The target is the mitochondrial thiosulfate sulfurtransferase RDL2 from Saccharomycetaceae: MFKHSTGILSRTVSARSPTLVLRTFTTKAPKIYTFDQVRNLVEHPNDKKLLVDVREPKEVKDYKMPTTINIPVNSAPGALGLPEKEFHKVFQFAKPPHDKELIFLCAKGVRAKTAEELARSYGYENTGIYPGSITEWLAKGGADVKPKK

The starting design is a 70-residue minibinder: QPSREVRMYRLLFPFQALLLQMNPEKAAEINAAFRELLQSPDDEKVVRVARRFDPAHGEARARRELAKLQ

Here is the predicted structure of the unmutated complex.
């Protein structure tokens, strides 16, 4: 009777209820990252995790967070579905391996949710989201953060 | 000049974005169709996906875009 109504709410009557997703190709909800956790990843890069900026290239030209790759979700929603060689030809960097945790961010967090869902549909089972994204990052002084030696 | 293969992959990105905008309620279906399409692109598969999610105009639009890859 009660169940979670098809999942969260909201999405409400949404056919994409969490119940379906949890059983088919994702085993966990994405990890939610805070400013301090992202700062730590930028300062101390981790070869098992990758920050993915899903803003459009012209937004990234205004400010690029160090250590990120750019995979624009609005203009390239299918990018992570490309074979590795084709991805490299289009983007000029390597397609992330499927065993890496991809942590998505954008300007305000909304596009990052879409990108995370797309990544899971392409077989990336280990995902995270930084909801504060570039807006919070800059508000908290993130522009001064760089990898440490 | 980029190869036809690279130009095909670049065509498919705006195409997927367009279909998602037209059919937000079918996003899971569209993403699944593109997952298969992007692994092995084929002009007729592109046309079938276009017709499936845009029955009124999709085939004509897809064939027009594919013709530009010649």
């Amino acid at each position: 009777m009660f169940k979670h109504s098809t999942g969260i709410l909201s999405r409400t009557v949404s056919a994409r209820s969490p119940t379906l997703v949890l059983r088919t190709f994702t085993t966990k909800a994405p990890k939610i990252y805070t400013f301090d956790q992202v700062r730590n990843l930028v300062e101390h890069p981790n070869d098992k995790k990758l920050l993915v900026d899903v803003r459009e290239p012209k937004e990234v030209k205004d400010y690029k967070m160090p250590t990120t790759i750019n995979i624009p979700v609005n203009s390239a929603p299918g990018a992570l579905g490309l074979p590795e060689k084709e991805f490299h030809k289009v983007f000029q960097f390597a397609k992330p391996p499927h065993d890496k945790e991809l942590i998505f961010l954008c300007a305000k967090g909304v596009r990052a949710k879409t990108a995370e869902e797309l990544a899971r549909s392409y077989g990336y089972e280990n995902t995270g989201i930084y909801p504060g994204s570039i807006t919070e990052w800059l508000a908290k002084g993130g522009a001064d953060v760089k990898p440490k030696k | 000049q980029p190869s036809r293969e690279v130009r095909m992959y670049r065509l498919l990105f705006p195409f997927q974005a367009l279909l998602l905008q037209m059919n937000p309620e079918k996003a899971a279906e569209i993403n699944a169709a593109f997952r298969e399409l992007l692994q092995s692109p084929d002009d007729e598969k592109v046309v079938r996906v276009a017709r499936r999610f845009d029955p009124a105009h999709g085939e004509a639009r897809a064939r027009r875009e594919l013709a530009k890859l010649q």

The site is a largely nonpolar stretch of the target from A76 to L82, flanked by E86, K89, V90 and F91 on one helix and L118, S121 and Y122 on another. Binder helix 1 lays F13 and Q16 against this stretch, and helix 2 adds L38 and Q39. All substitutions are in the binder, and any residue numbered above 70 is the target's. Nothing here is measured experimentally: structures and outcomes are both computed.

The first variant combines A17S, L18I and E36P. A17 rests on target P77, while the other two have no regular target partner. It is predicted to bind more loosely than the start, which remains the incumbent, or best design so far. No reliable binding mode emerges, and the loss cannot be pinned on one substitution.

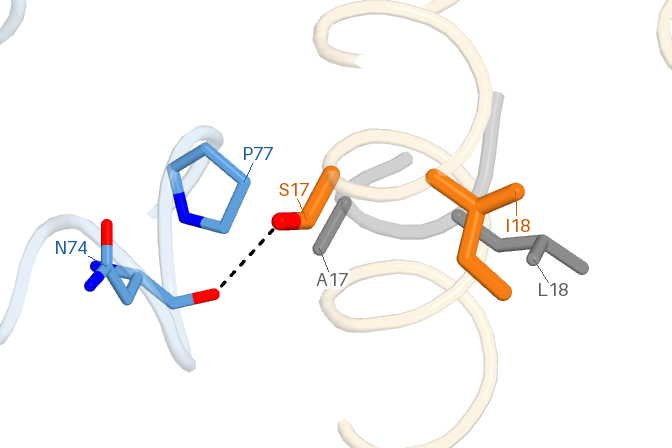
A17S and L18I near target N74 and P77, with old side chains gray, new ones orange and target residues blue. Each close-up shows one of several predicted models, with close polar atoms joined by dashes; the text goes by what most predictions agree on, which may be fewer bonds.

Next is L18I alone, at a helix 1 position without lasting target contact. The model rates it a worse binder than the incumbent, and its placement is uncertain. Contacts do not explain this, so the effect is presumably indirect.

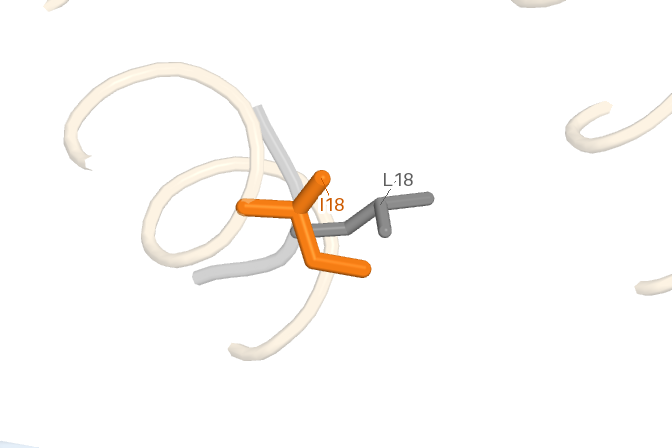
L18I, with no target residue close enough to draw.

A17L and R35D change the alanine against P77 and a helix 2 arginine that lies on Y122 and hydrogen-bonds to the S121 backbone. Predicted engagement wanes sharply, leaving no dependable pose. Leucine may crowd P77, or the short, acidic aspartate may fail to replace arginine's contacts.

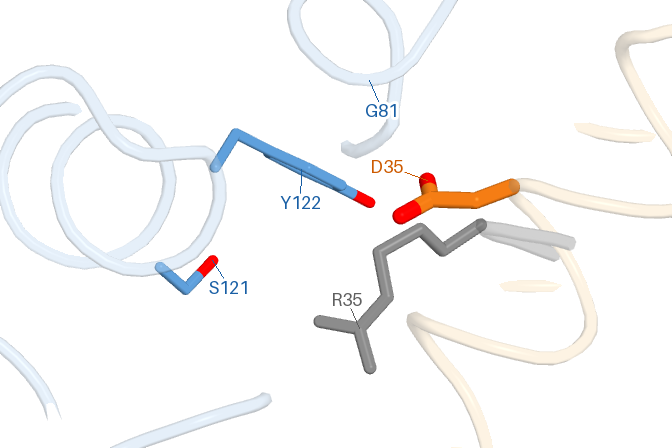
R35D beside target G81, S121 and Y122.

Another variant joins F15L, on helix 1, with A17S and E36P. Of the old residues, only A17 consistently touches the target, at P77. If tested, this one is expected to come out far ahead, and all three substitutions carry forward.

S17 keeps the P77 contact and hydrogen-bonds to the N74 backbone, a good use of a small hydroxyl beside a loop. L15 and P36 make no stable target contacts. Binder R4 gains a salt bridge to E86 and M8 meets L82, while E5 loses its bridge to K89 and Y9 leaves L82 and E86. A17S and E36P were also in the first variant, so having F15L instead of L18I matters, and the new hydrogen bond cannot simply take the credit.

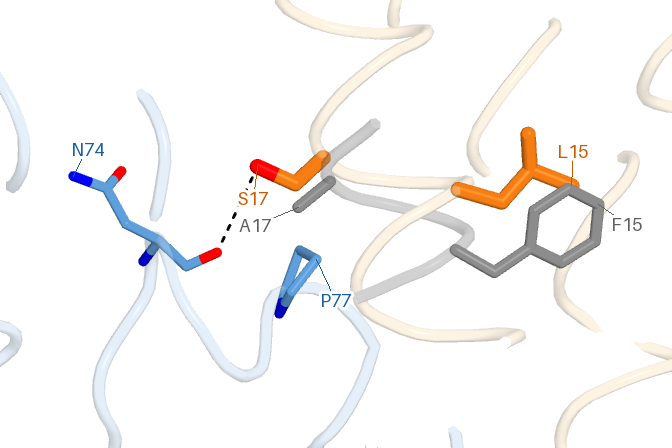
A17S and F15L, with target N74 and P77.

S17I and Q39E replace that serine and a helix 2 glutamine that touches P83 and hydrogen-bonds to the G81 backbone. For predicted binding, the pair is very harmful, and the complex is poorly defined. Isoleucine adds bulk and lacks a hydroxyl, while glutamate cannot donate a hydrogen bond as glutamine does, so either backbone link could be lost.

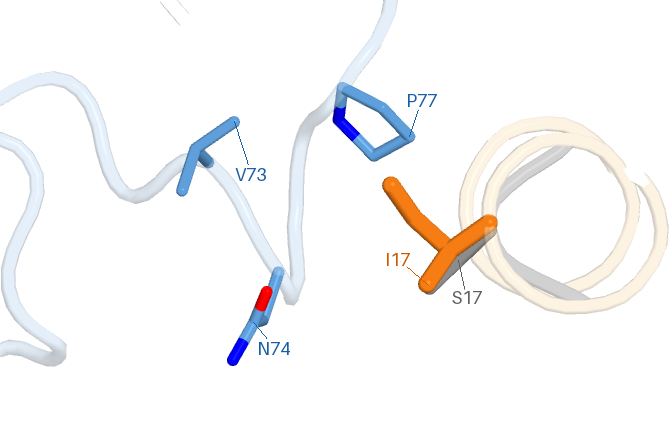
S17I overlaid on the earlier pose, near target V73, N74 and P77.

P14L replaces a helix 1 proline that has no persistent target contact. Once it is made, the modelled interaction is strengthened, and this variant becomes the incumbent. L14 also stays off the target, but E5 regains K89 and Y9 returns to L82 and E86, as the R4 and M8 contacts disappear. Proline interrupts helical hydrogen bonding, so removing it plausibly steadies the segment carrying F13 and Q16.

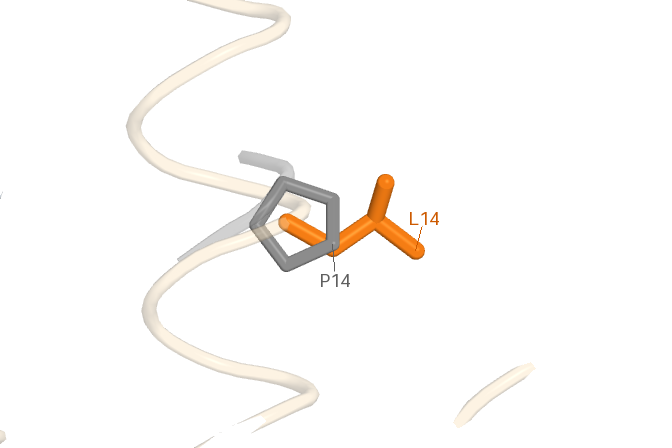
P14L, with no target residue within drawing distance.

F13L, Q16R and R35Q come together. F13 covers A76, G78, A79, L82 and F91. Q16 touches P77 and hydrogen-bonds to Y122 and the G78 backbone, and R35 leans on Y122. The variant is predicted to bind far more loosely, with no trustworthy pose. Lost aromatic packing and an oversized charged residue at 16 are both plausible causes.

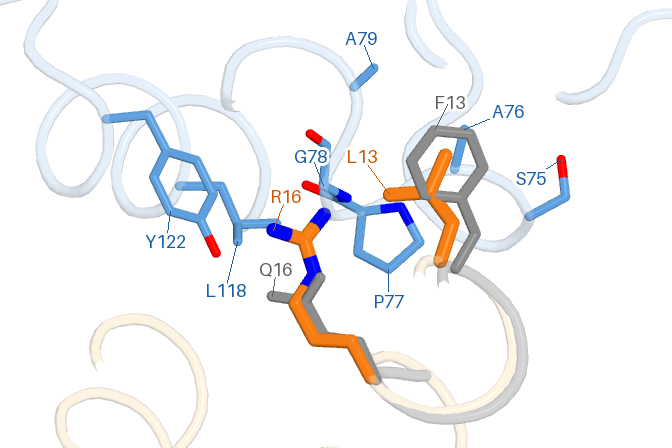
F13L and Q16R overlaid on the earlier pose, with target S75 to A79, L118 and Y122.

Q16K alone changes the glutamine linking G78 and Y122. It is computed to be a much worse binder than the incumbent and cannot be placed reliably. An amide both donates and accepts hydrogen bonds, whereas lysine only donates and would probably bring a charge into a sheltered spot.

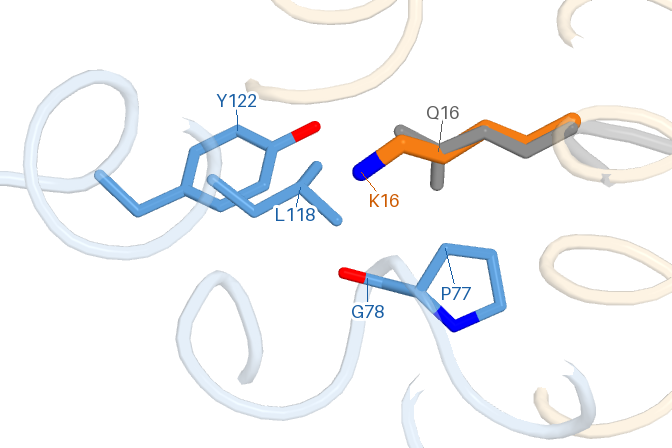
Q16K overlaid on the earlier pose, among target P77, G78, L118 and Y122.

F13S swaps the ring lying across A76, G78, A79, L82 and F91 for serine. Modelled engagement falls steeply, and no clear binding mode remains. A small polar side chain likely leaves this nonpolar patch uncovered.

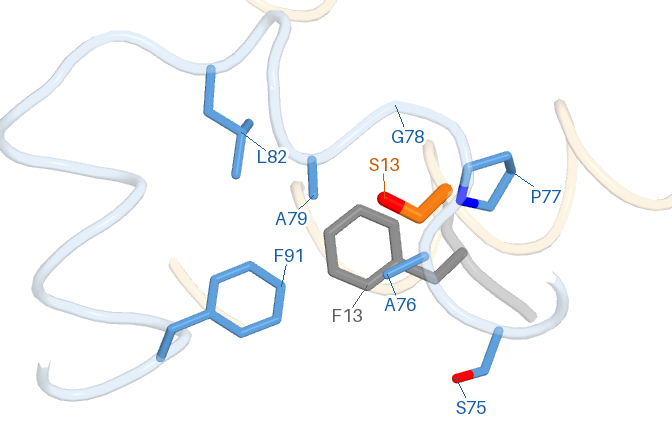
F13S facing target S75 to A79, L82 and F91.

P2L and V6A alter a loop proline with no regular partner and a helix 1 valine resting against K89. The variant is expected to finish far behind the incumbent. Neither new residue holds a target contact. Y9 loses V90, F13 loses F91, and the binder's N31 backbone loses its hydrogen bond to Y122, although R35 regains the S121 backbone. Valine's bulk may help seat helix 1, but its effect is not separated from that of P2L.

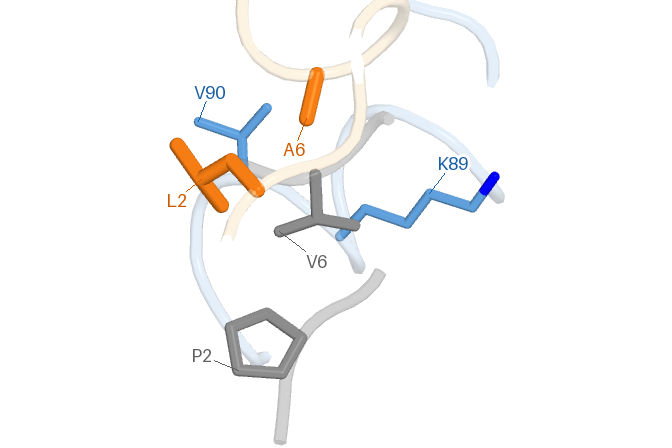
V6A and P2L, with target K89 and V90.

S17D, R35K and L38I change the serine at N74 and P77, the arginine on Y122, and a leucine nestled against G78, G81, L82 and Y122. The combination is predicted to be very harmful. D17 touches N74 without the hydrogen bond and I38 misses Y122, while K35 keeps Y122 and bonds to the S121 backbone. Q16 also loses its hydrogen bonds and F13 loses F91, suggesting that the centre of the interface is disturbed.

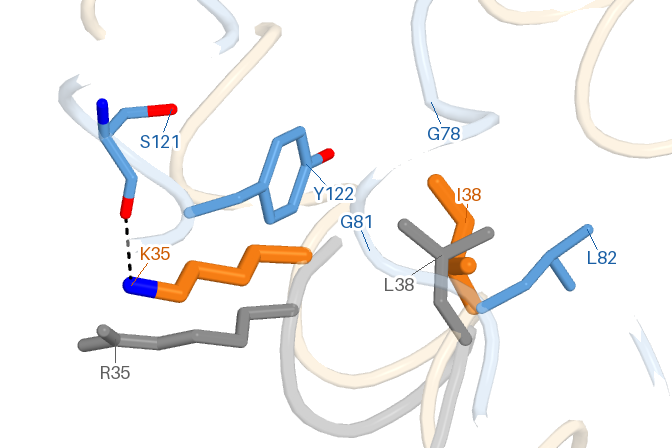
L38I and R35K against target G78, G81, L82, S121 and Y122.

Y9W and F13G replace the tyrosine lying along L82, E86 and V90 and the central phenylalanine. With both made, the computed interaction is badly undermined, and the binder's position is unresolved. As with F13S, losing the ring is a likely cause, and glycine may also loosen the helix. Tryptophan's own effect is unknown.

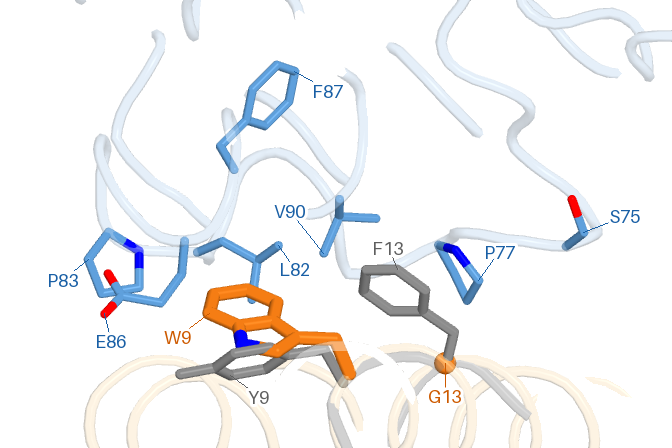
F13G and Y9W overlaid on the earlier pose, with target residues including P77, L82, E86 and V90.

F13L and L38V shorten two nonpolar side chains that both touch G78 and L82. The variant is predicted to bind more loosely than the incumbent. L13 retains A76, G78 and L82 but misses A79 and F91, and V38 gives up G78. Binder Q16 and N31 lose their hydrogen bonds to Y122. New contacts, such as Y9 with P83 and S17 with S75, apparently do not make up for the thinner packing.

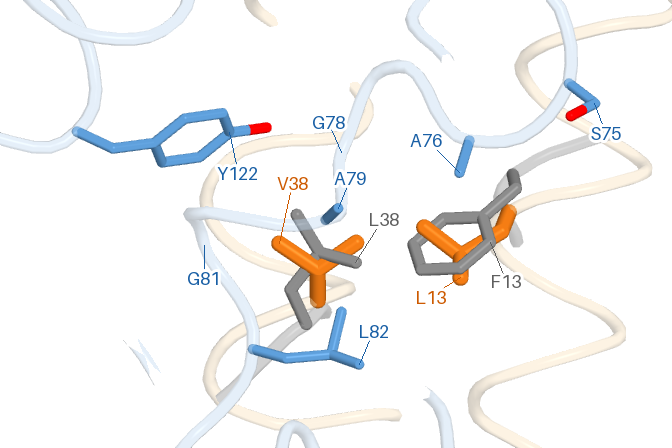
F13L and L38V, with target residues including A76, G78, A79, L82 and Y122.

F34A trims a helix 2 phenylalanine that only grazes Y122. The model makes it a far worse binder. A34 still grazes Y122 and E5 gains packing with K89, but the N31 backbone bond to Y122 goes. Such modest changes hardly explain the loss, so the ring may be supporting the binder's own fold.

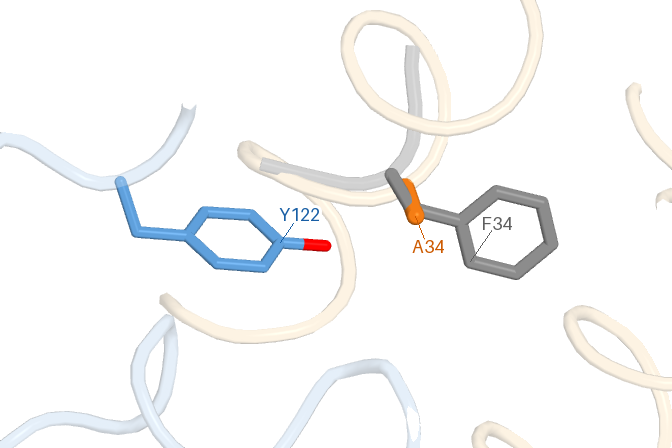
F34A near target Y122.

R35M, L38S and Q39I rework the face of helix 2 that meets G78, G81, L82, P83 and Y122. Predicted engagement drops greatly, without a convincing pose. Serine probably sacrifices leucine's packing, and an isoleucine side chain cannot hydrogen-bond to G81, though the effects cannot be separated.

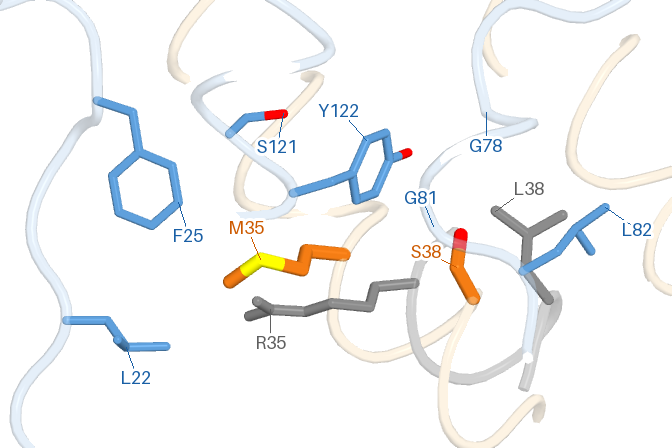
L38S and R35M, with target residues including G78, G81, L82, S121 and Y122.

F34Q and L38Y change the ring at the edge of Y122 and the leucine against G78, G81, L82 and Y122. This variant is expected to come out behind the incumbent. Q34 has no lasting target contact, and Y38 keeps all of leucine's partners except Y122. R35 gains the S121 backbone, but Q16 loses its bond to G78, N31 its bond to Y122, and Q39 its contact with P83. The pair may shift how helix 2 sits.

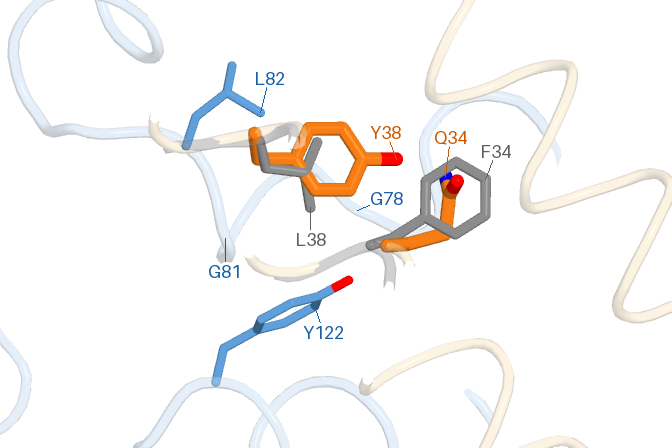
L38Y and F34Q beside target G78, G81, L82 and Y122.

L18I and M22Q alter two helix 1 residues without regular target contact. For predicted binding, the pair is beneficial, and both are kept. Neither new residue engages the target, so contacts offer no explanation. Since L18I alone hurts the starting design, the gain could come from M22Q, the pairing, or the changed background.

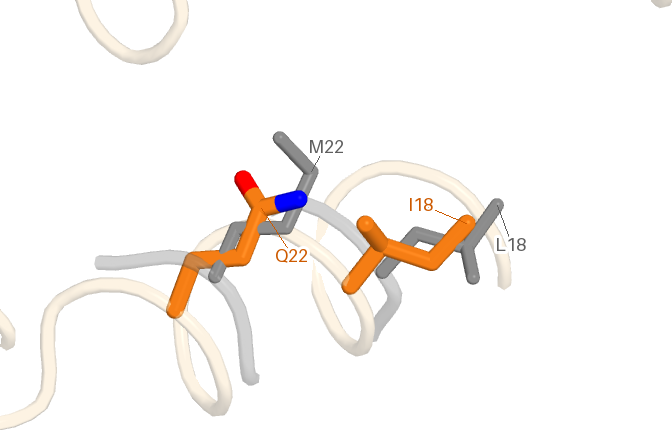
L18I and M22Q, with no target residue near enough to show.

That variant is the best overall. It carries P14L, F15L, A17S, L18I, M22Q and E36P, has a confidently modelled interface, and is predicted to bind far better than the start: QPSREVRMYRLLFLLQSILLQQNPEKAAEINAAFRPLLQSPDDEKVVRVARRFDPAHGEARARRELAKLQ

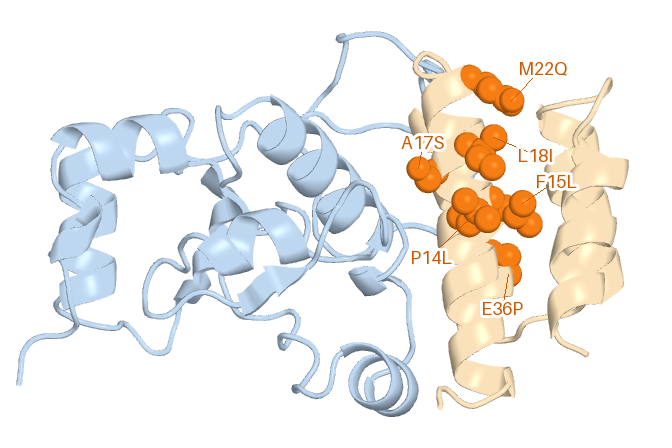
The final complex, with the target pale blue, the binder pale orange and side chains that differ from the start as orange spheres.

For this target, the predictions favor a nonpolar centre, with phenylalanine at binder position 13 and leucine at 38 covering the surface around G78 and L82. Around it, they favor neutral polar side chains that hydrogen-bond to the target backbone: Q16 to G78, S17 to N74 and Q39 to G81. V6 and Y9 pack toward V90, E5 pairs with K89, and N31 and R35 meet Y122. Single substitutions support keeping F13, Q16 and F34, while the other interface preferences rest on combined changes or contacts alone.

The predictions disfavor shrinking the nonpolar anchors, adding charge at 16, and combinations that put bulk or charge at 17. They also reward changes away from the contact face, most clearly leucine in place of proline at 14.